The target was an NTF2 domain-containing protein from Ecdysozoa, possibly a single domain of it: MNFNPNFEEIGNAFIQHYYSKFDVQDPAARSSGLSDLYDPMNSYMTFEGVQVKGRDSILQKFAALPFRMIQRAITKTDCQPLPDGSILVAVIGQLKVVSFSF

The starting binder was a nanobody: EVQLVESGGGLVQTGGSLRLSCTASGSISGFNILGWYRQVPGTQYELVAGITSDGRTNYEDSVKGRFTISRDNAKNTLYLQMNSLKPEDTGMYYCAGINFFKLSISWGQGTQVTVSS

Modelled complex:
């Protein structure tokens, strides 16, 4: 068992960093800013019940989102250290988006 | 392996200013987040200000408008400009660098800031 004693500081900092890259107006900037945060083969993302696997597929999904502006209010961030030294983070909040209309 | 060393702390009167510096022994580009934390006696560490590698900043509510975090990548140095200091800002201030891929924090040894009435 190798629990990370700094799990809360790292987890909270990661969430702030992650959404600073996600909550941008430019879809290309979103994809480039998030690229290093996903594993090429083994990252998974589920959106509206549909699972996507791998960095490239996940970033393509984020680039295709029609969001013109994102407003995010995080209610809670909860960090849990895991026995392998990894960190599980649960985030609950509210999201308001303005999308393109054609 | 990157060592962080703080300087610039001291005793100052209410309303005064201090500038903290944090110098790294190597490149700070390997950190995803650089930040200043503080500990008031009898409390846990709290994040005062953070700055990402691309320059985005965040601040604790109680210091917004008074403190400014900045970085100089050429000098491998992180700064905290503290203006309009209050006795409540008294504490030990630590520079920290976070690497999300290694899940690690590099901590400085701290510099004392004391704000007198």
């Amino acid at each position: 068992m190798n629990f990370n004693p700094n799990f809360e500081e790292i987890g909270n900092a990661f969430i702030q960093h992650y959404y600073s890259k996600f909550d941008v107006q430019d879809p290309a900037a979103r994809s480039s800013g998030l690229s290093d945060l996903y594993d090429p083969m083994n990252s998974y993302m589920t959106f509206e019940g549909v699972q996507v696997k791998g960095r490239d597929s996940i970033l393509q999904k984020f680039a295709a989102l029609p969001f013109r502006m994102i407003q995010r209010a995080i209610t809670k961030t909860d960090c849990q250290p895991l026995p392998d030294g990894s960190i599980l983070v649960a985030v609950i909040g509210q999201l308001k988006v303005v999308s393109f209309s054609f | 392996e990157v060592q962080l060393v703080e300087s610039g702390g001291g005793l100052v009167q209410t309303g005064g200013s201090l500038r903290l510096s944090c110098t790294a022994s190597g490149s700070i580009s390997g950190f995803n987040i650089l930040g200043w934390y503080r500990q008031v006696p009898g409390t846990q560490y709290e994040l005062v200000a953070g700055i990402t590698s691309d320059g985005r900043t965040n601040y604790e509510d109680s210091v917004k408008g008074r403190f400014t975090i900045s970085r100089d990548n050429a000098k491998n140095t992180l700064y905290l400009q503290m203006n309009s200091l209050k006795p409540e800002d008294t504490g030990m201030y630590y520079c920290a660098g976070i690497n999300f891929f290694k899940l690690s924090i590099s901590w400085g040894q701290g510099t004392q800031v004391t704000v007198s009435s």

The site was a largely helical surface, spanning target residues Glu9 to Lys21 and bordered by Asn4, Asn6, Asp36, Leu37 and a strand around Ser86. The nanobody met it mainly through hydrophobic CDR3 side chains, with further contacts from CDR1 and CDR2. Numbering is sequential along each chain, not an antibody scheme. All structures and binding effects described here were computed, and none was measured.

The first variant had methionine in place of Ile98 and isoleucine in place of Phe101, and the predicted effect was negative. These CDR3 residues had rested against the target's Ile10 and Asp36, respectively. No reliable binding arrangement emerged, so the new side chains' contacts were unknown.

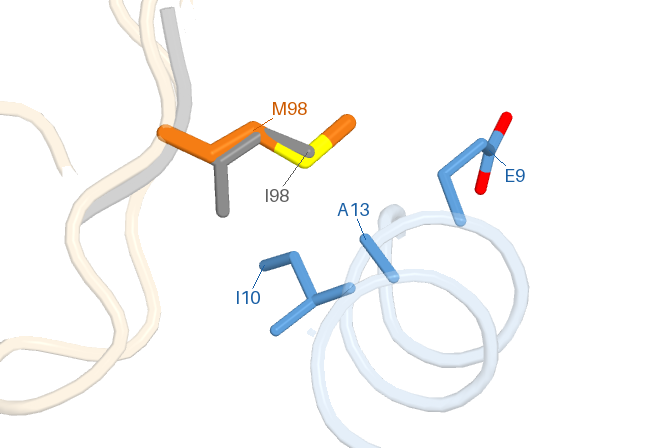
Methionine in place of Ile98 near target Glu9, Ile10 and Ala13, with the old side chain gray, the new orange and the target blue. Dashes in these pictures mark polar contacts in a single prediction; the text counts only contacts that most of the models share.

Histidine in place of Thr52 with tyrosine in place of Ile98 was predicted to be deleterious. Thr52, in CDR2, had only grazed target His17, while Ile98 lay against target Ile10. The variant could not be placed with confidence, perhaps because the rings needed more room.

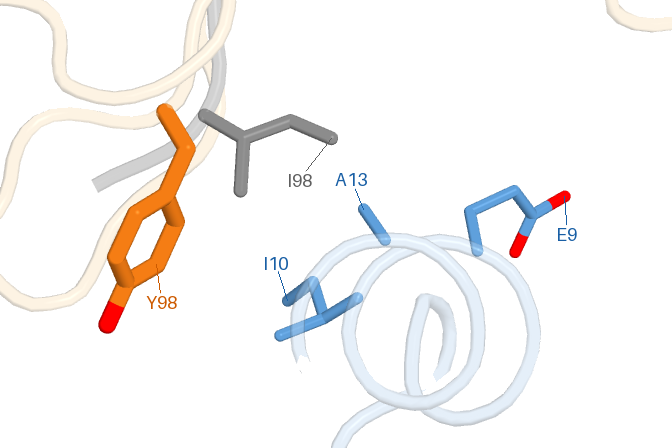
Tyrosine in place of Ile98, overlaid on the parent's pose near target Glu9, Ile10 and Ala13.

Valine in place of Ile33 was predicted to be beneficial and entered the parent sequence, the best design so far. In CDR1, isoleucine had contacted target Ala13 and His17, whereas valine only brushed His17. Trimming one carbon may have let the nanobody settle more comfortably against the helix.

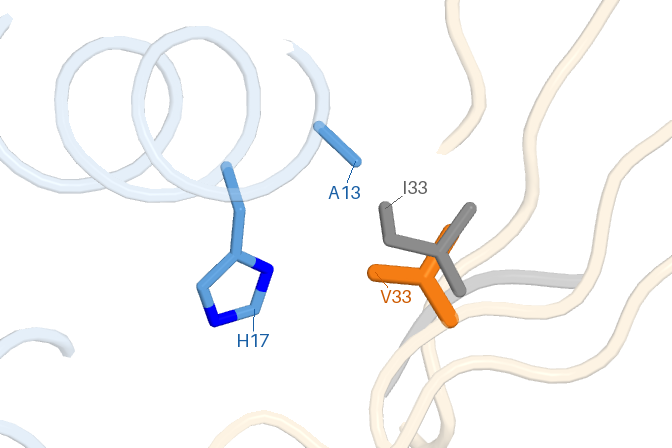
Valine in place of Ile33, beside target Ala13 and His17.

With tyrosine in place of Ile98 and threonine in place of Phe100, the predicted effect was strongly negative. Ile98 had covered target Ile10, and Phe100 had covered target Ala13, Phe14 and His17. The pose became uncertain, and either added bulk or added polarity could have disturbed this largely nonpolar patch.

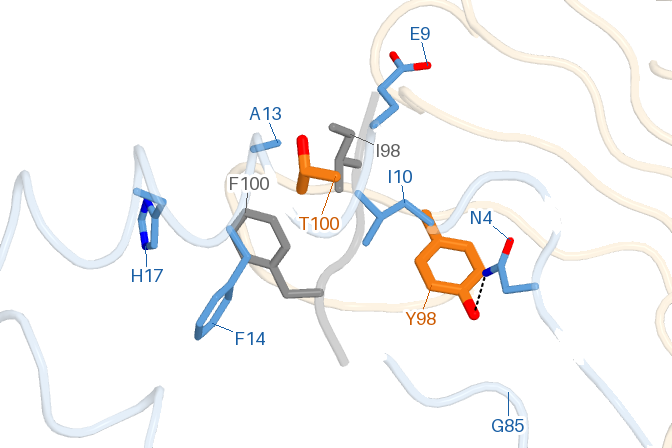
Tyrosine in place of Ile98 and threonine in place of Phe100, near target Ile10, Ala13 and Phe14.

Leucine in place of Ile98 and glutamine in place of Leu103 were together predicted to be strongly deleterious. Besides Ile98's contact with target Ile10, the parent had Leu103 against target Ser86 and Ile87, its backbone hydrogen-bonded to target Asn4. No dependable complex was obtained. Glutamine could in principle keep a backbone bond, so altered side-chain packing seemed the likelier cause.

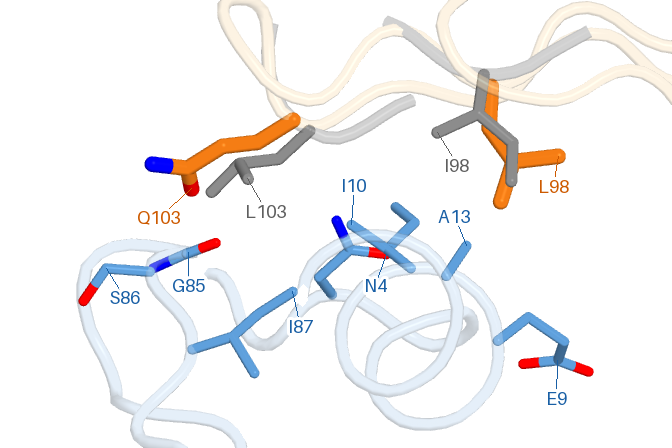
Glutamine in place of Leu103 and leucine in place of Ile98, near target Asn4, Ile10 and Ser86.

Tyrosine in place of Asp54 with tryptophan in place of Leu103 had a large negative predicted effect. The pair removed Asp54's salt bridge to target Lys21 and put a bulky ring where leucine had met the target's strand. Either could have contributed to the unresolved pose.

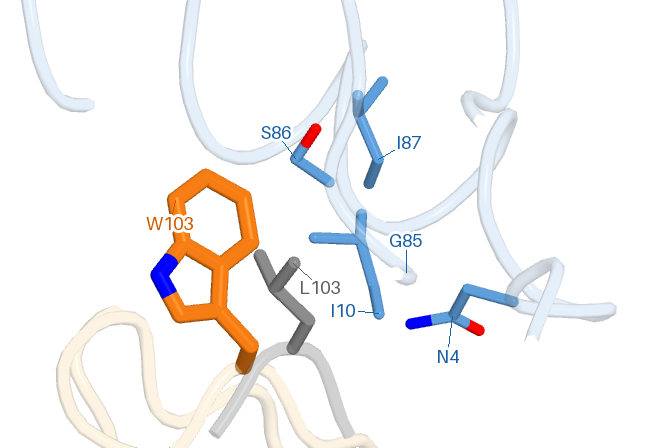
Tryptophan in place of Leu103, near target Asn4, Ser86 and Ile87.

The next variant combined glutamate in place of Arg56, aspartate in place of Phe101, tyrosine in place of Leu103 and lysine in place of Ile105, and was predicted to be strongly deleterious. Arg56 had sat near the like charge of target Lys21, so reversing it might have eased repulsion. However, charges also replaced Phe101, beside the target's acidic Asp36, and Ile105, against target Asn6, Glu9 and Ile10. No convincing arrangement remained.

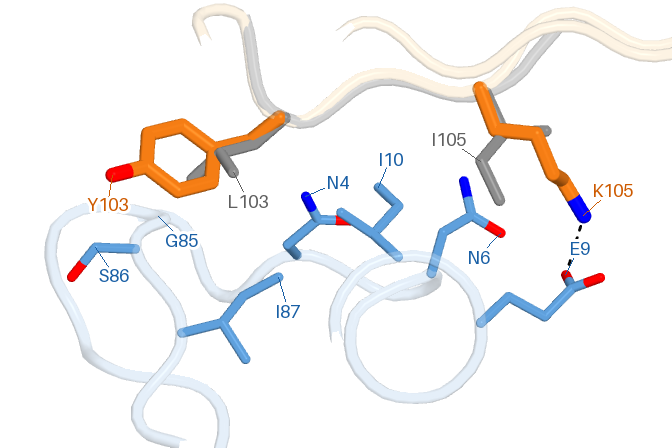
Tyrosine in place of Leu103 and lysine in place of Ile105, near target Asn6, Ile10 and Ser86.

For tryptophan in place of Phe100 and valine in place of Phe101, the predicted effect was strongly negative. The phenylalanines had lain against target Ala13, Phe14, His17 and Asp36, but their replacements could not be located reliably. Tryptophan may have been too large, although the pair did not isolate it.

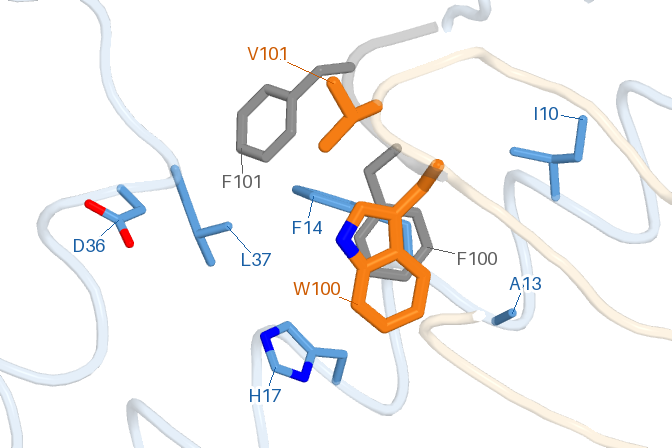
Tryptophan in place of Phe100 and valine in place of Phe101, near target Phe14, His17 and Asp36.

Serine in place of Phe100 with tyrosine in place of Ile105 was predicted to be highly deleterious. Serine offered little nonpolar surface for the patch around target Phe14, and tyrosine added bulk beside target Asn6 and Ile10. Both were plausible reasons why the pose was left in doubt.

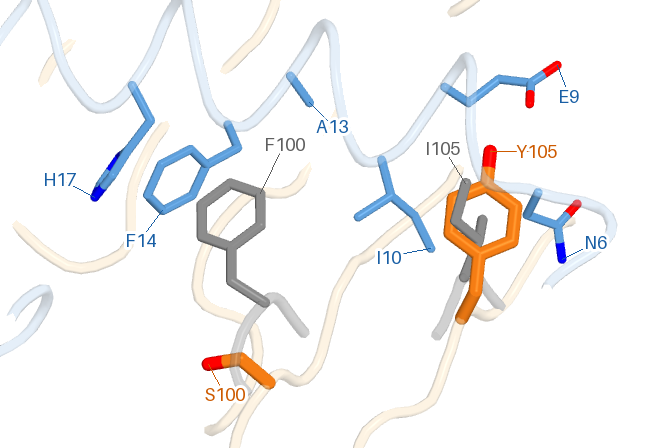
Tyrosine in place of Ile105 and serine in place of Phe100, overlaid on the parent's pose near target Asn6, Ile10 and Phe14.

Leucine in place of Ser29 with valine in place of Phe100 had a large positive predicted effect, and both joined the parent sequence. Position 29, in CDR1, made no consistent target contact before or after. Val100 still reached target Ala13, Phe14 and His17, suggesting that a compact hydrophobic group was enough. Elsewhere, the binder's Asn32 gained contact with target His17, and its Thr52 with target Gln16 and Ser20, while Asp54 lost its salt bridge. The nanobody may have reseated itself, but neither change was tested alone.

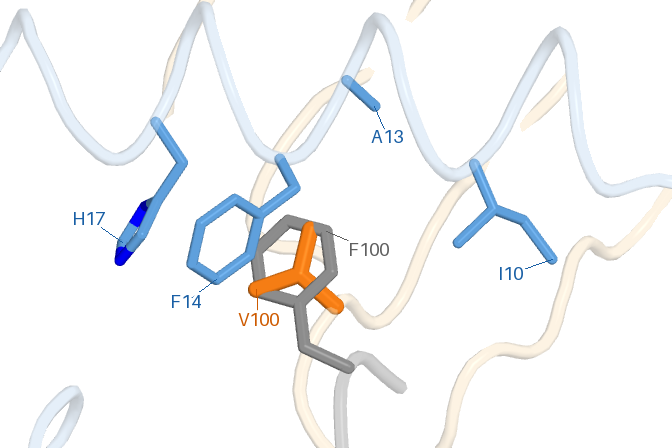
Valine in place of Phe100, near target Ile10, Ala13, Phe14 and His17.

Aspartate in place of Thr52 and threonine in place of Arg56 were together predicted to be deleterious. Asp52 traded packing against target Gln16 and Ser20 for a hydrogen bond to Ser20. Arg56 had contacted target Ser20 and Asp23, hydrogen-bonding to the latter's backbone, whereas Thr56 scarcely reached Ser20. Asp54 regained its salt bridge, but Val100 lost contact with target Ala13 and His17, which may have outweighed the polar gains.

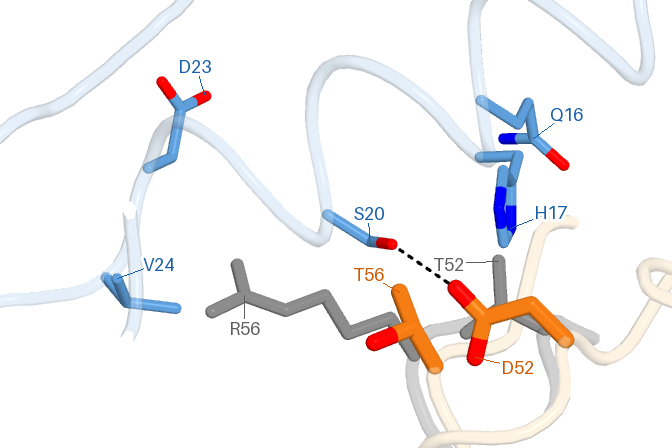
Aspartate in place of Thr52 and threonine in place of Arg56, near target Gln16, Ser20 and Asp23.

On its own, threonine in place of Arg56 was predicted to be neutral and was not kept. It retained contact with target Ser20, and a backbone hydrogen bond to target Gln16 perhaps offset the loss of the Asp23 contacts. This suggested that the preceding setback involved Asp52, alone or in combination.

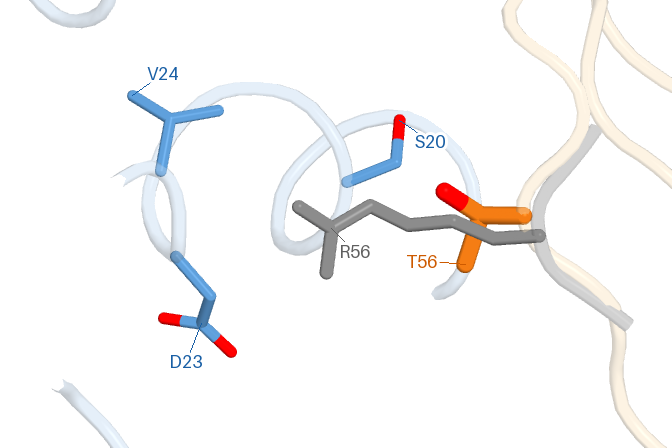
Threonine in place of Arg56, near target Ser20, Asp23 and Val24.

Another variant carried isoleucine in place of Arg56, arginine in place of Ile98, tyrosine in place of Leu103 and methionine in place of Ile105, with a strongly negative predicted effect. It removed the arginine that bonded to target Asp23 and altered three side chains covering target Asn6, Glu9, Ile10 and Ala13. Without a trustworthy pose, the contacts could not single out a cause.

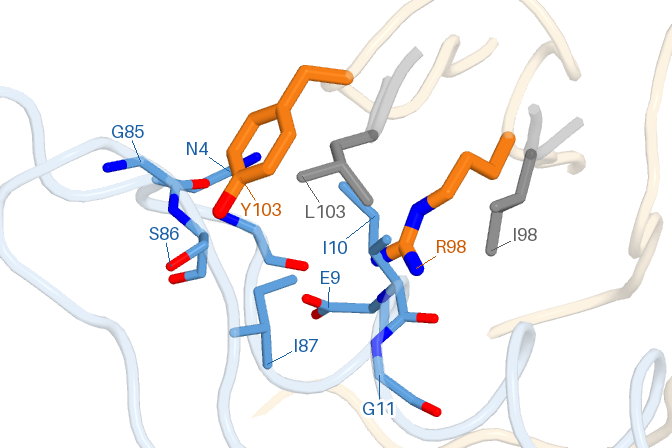
Tyrosine in place of Leu103 and arginine in place of Ile98, overlaid on the parent's pose near target Asn4, Glu9 and Ile10.

Tyrosine in place of Phe101 was predicted to be strongly deleterious. Phenylalanine had nestled against target Asp36 and Leu37, and one added hydroxyl left no well-defined complex. That group may have been crowded, or buried without a suitable partner.

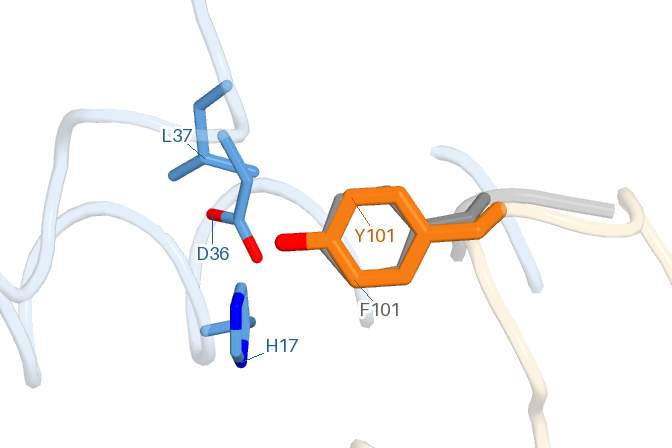
Tyrosine in place of Phe101, overlaid on the parent's pose near target His17, Asp36 and Leu37.

Aspartate in place of Thr52, asparagine in place of Ser53, threonine in place of Arg56 and valine in place of Phe101 had a positive predicted effect, and all entered the parent sequence. Where Thr52 had simply packed, Asp52 hydrogen-bonded to target His17 and Ser20 and formed a salt bridge with target Lys21. Position 53, previously without a lasting contact, hydrogen-bonded to that lysine, and Asp54's bridge to it returned. Thr56 kept contact with target Ser20 but not Asp23, while Val101 only skimmed target Asp36 and Leu37. Since Asp52 and Thr56 had fared poorly as a pair, their value apparently depended on Asn53, Val101 or both. The binder's Trp107 also gained a hydrogen bond to target Asn6.

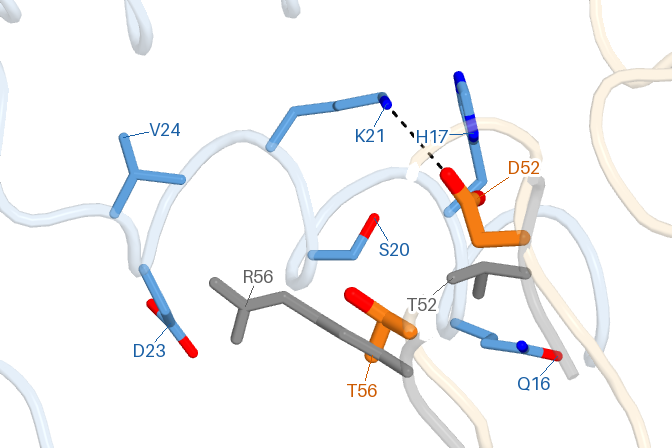
Aspartate in place of Thr52 and threonine in place of Arg56, near target His17, Ser20 and Lys21.

Alanine in place of Gly50, tryptophan in place of Asp52, histidine in place of Ser104 and aspartate in place of Ile105 were together predicted to be highly deleterious. Gly50 and Ser104 had made only glancing contacts with target Gln16 and Ile10, respectively. Tryptophan removed Asp52's charge, and aspartate put an acid where Ile105 had met target Glu9 and Ile10. Either might explain why no credible pose emerged.

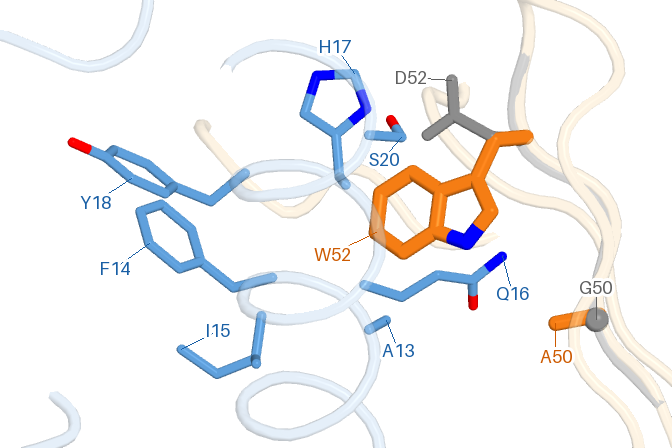
Tryptophan in place of Asp52 and alanine in place of Gly50, overlaid on the parent's pose near target Gln16, His17 and Ser20.

The best design, predicted to be far better than the start, carried Leu29, Val33, Asp52, Asn53, Thr56, Val100 and Val101: EVQLVESGGGLVQTGGSLRLSCTASGSILGFNVLGWYRQVPGTQYELVAGIDNDGTTNYEDSVKGRFTISRDNAKNTLYLQMNSLKPEDTGMYYCAGINVVKLSISWGQGTQVTVSS

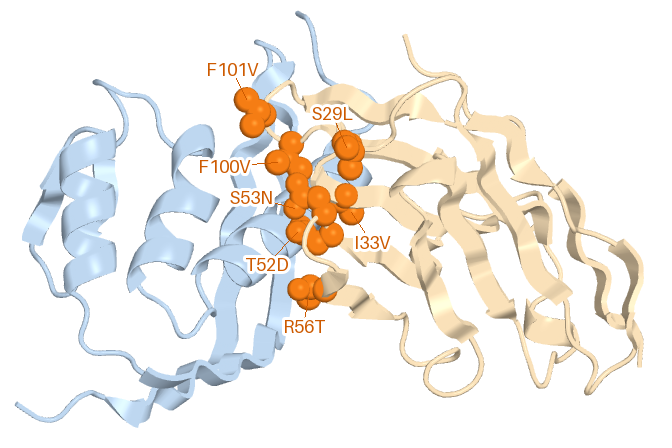
The final complex, with the target pale blue, the binder pale orange and side chains that differ from the start as orange spheres.

Overall, the predictions favored aliphatic side chains at binder positions 98, 103 and 105 around target Ile10, with Leu103's backbone bonded to target Asn4 and the framework's Tyr37 and Trp107 against target Glu9. Compact valines at 33 and 100 suited the helix face around target Ala13. In CDR2, the favored combination placed acidic and hydrogen-bonding groups at 52 to 54 around target Lys21, with Thr56 and Asn58 meeting target Ser20 and Gln16. Binder position 56 accepted arginine or threonine, and 101 accepted phenylalanine or, in the final combination, valine, but not tyrosine. The predictions disfavored variants that brought large rings, polar groups or charges into 98, 100, 103 or 105, although those changes were only ever tested alongside others.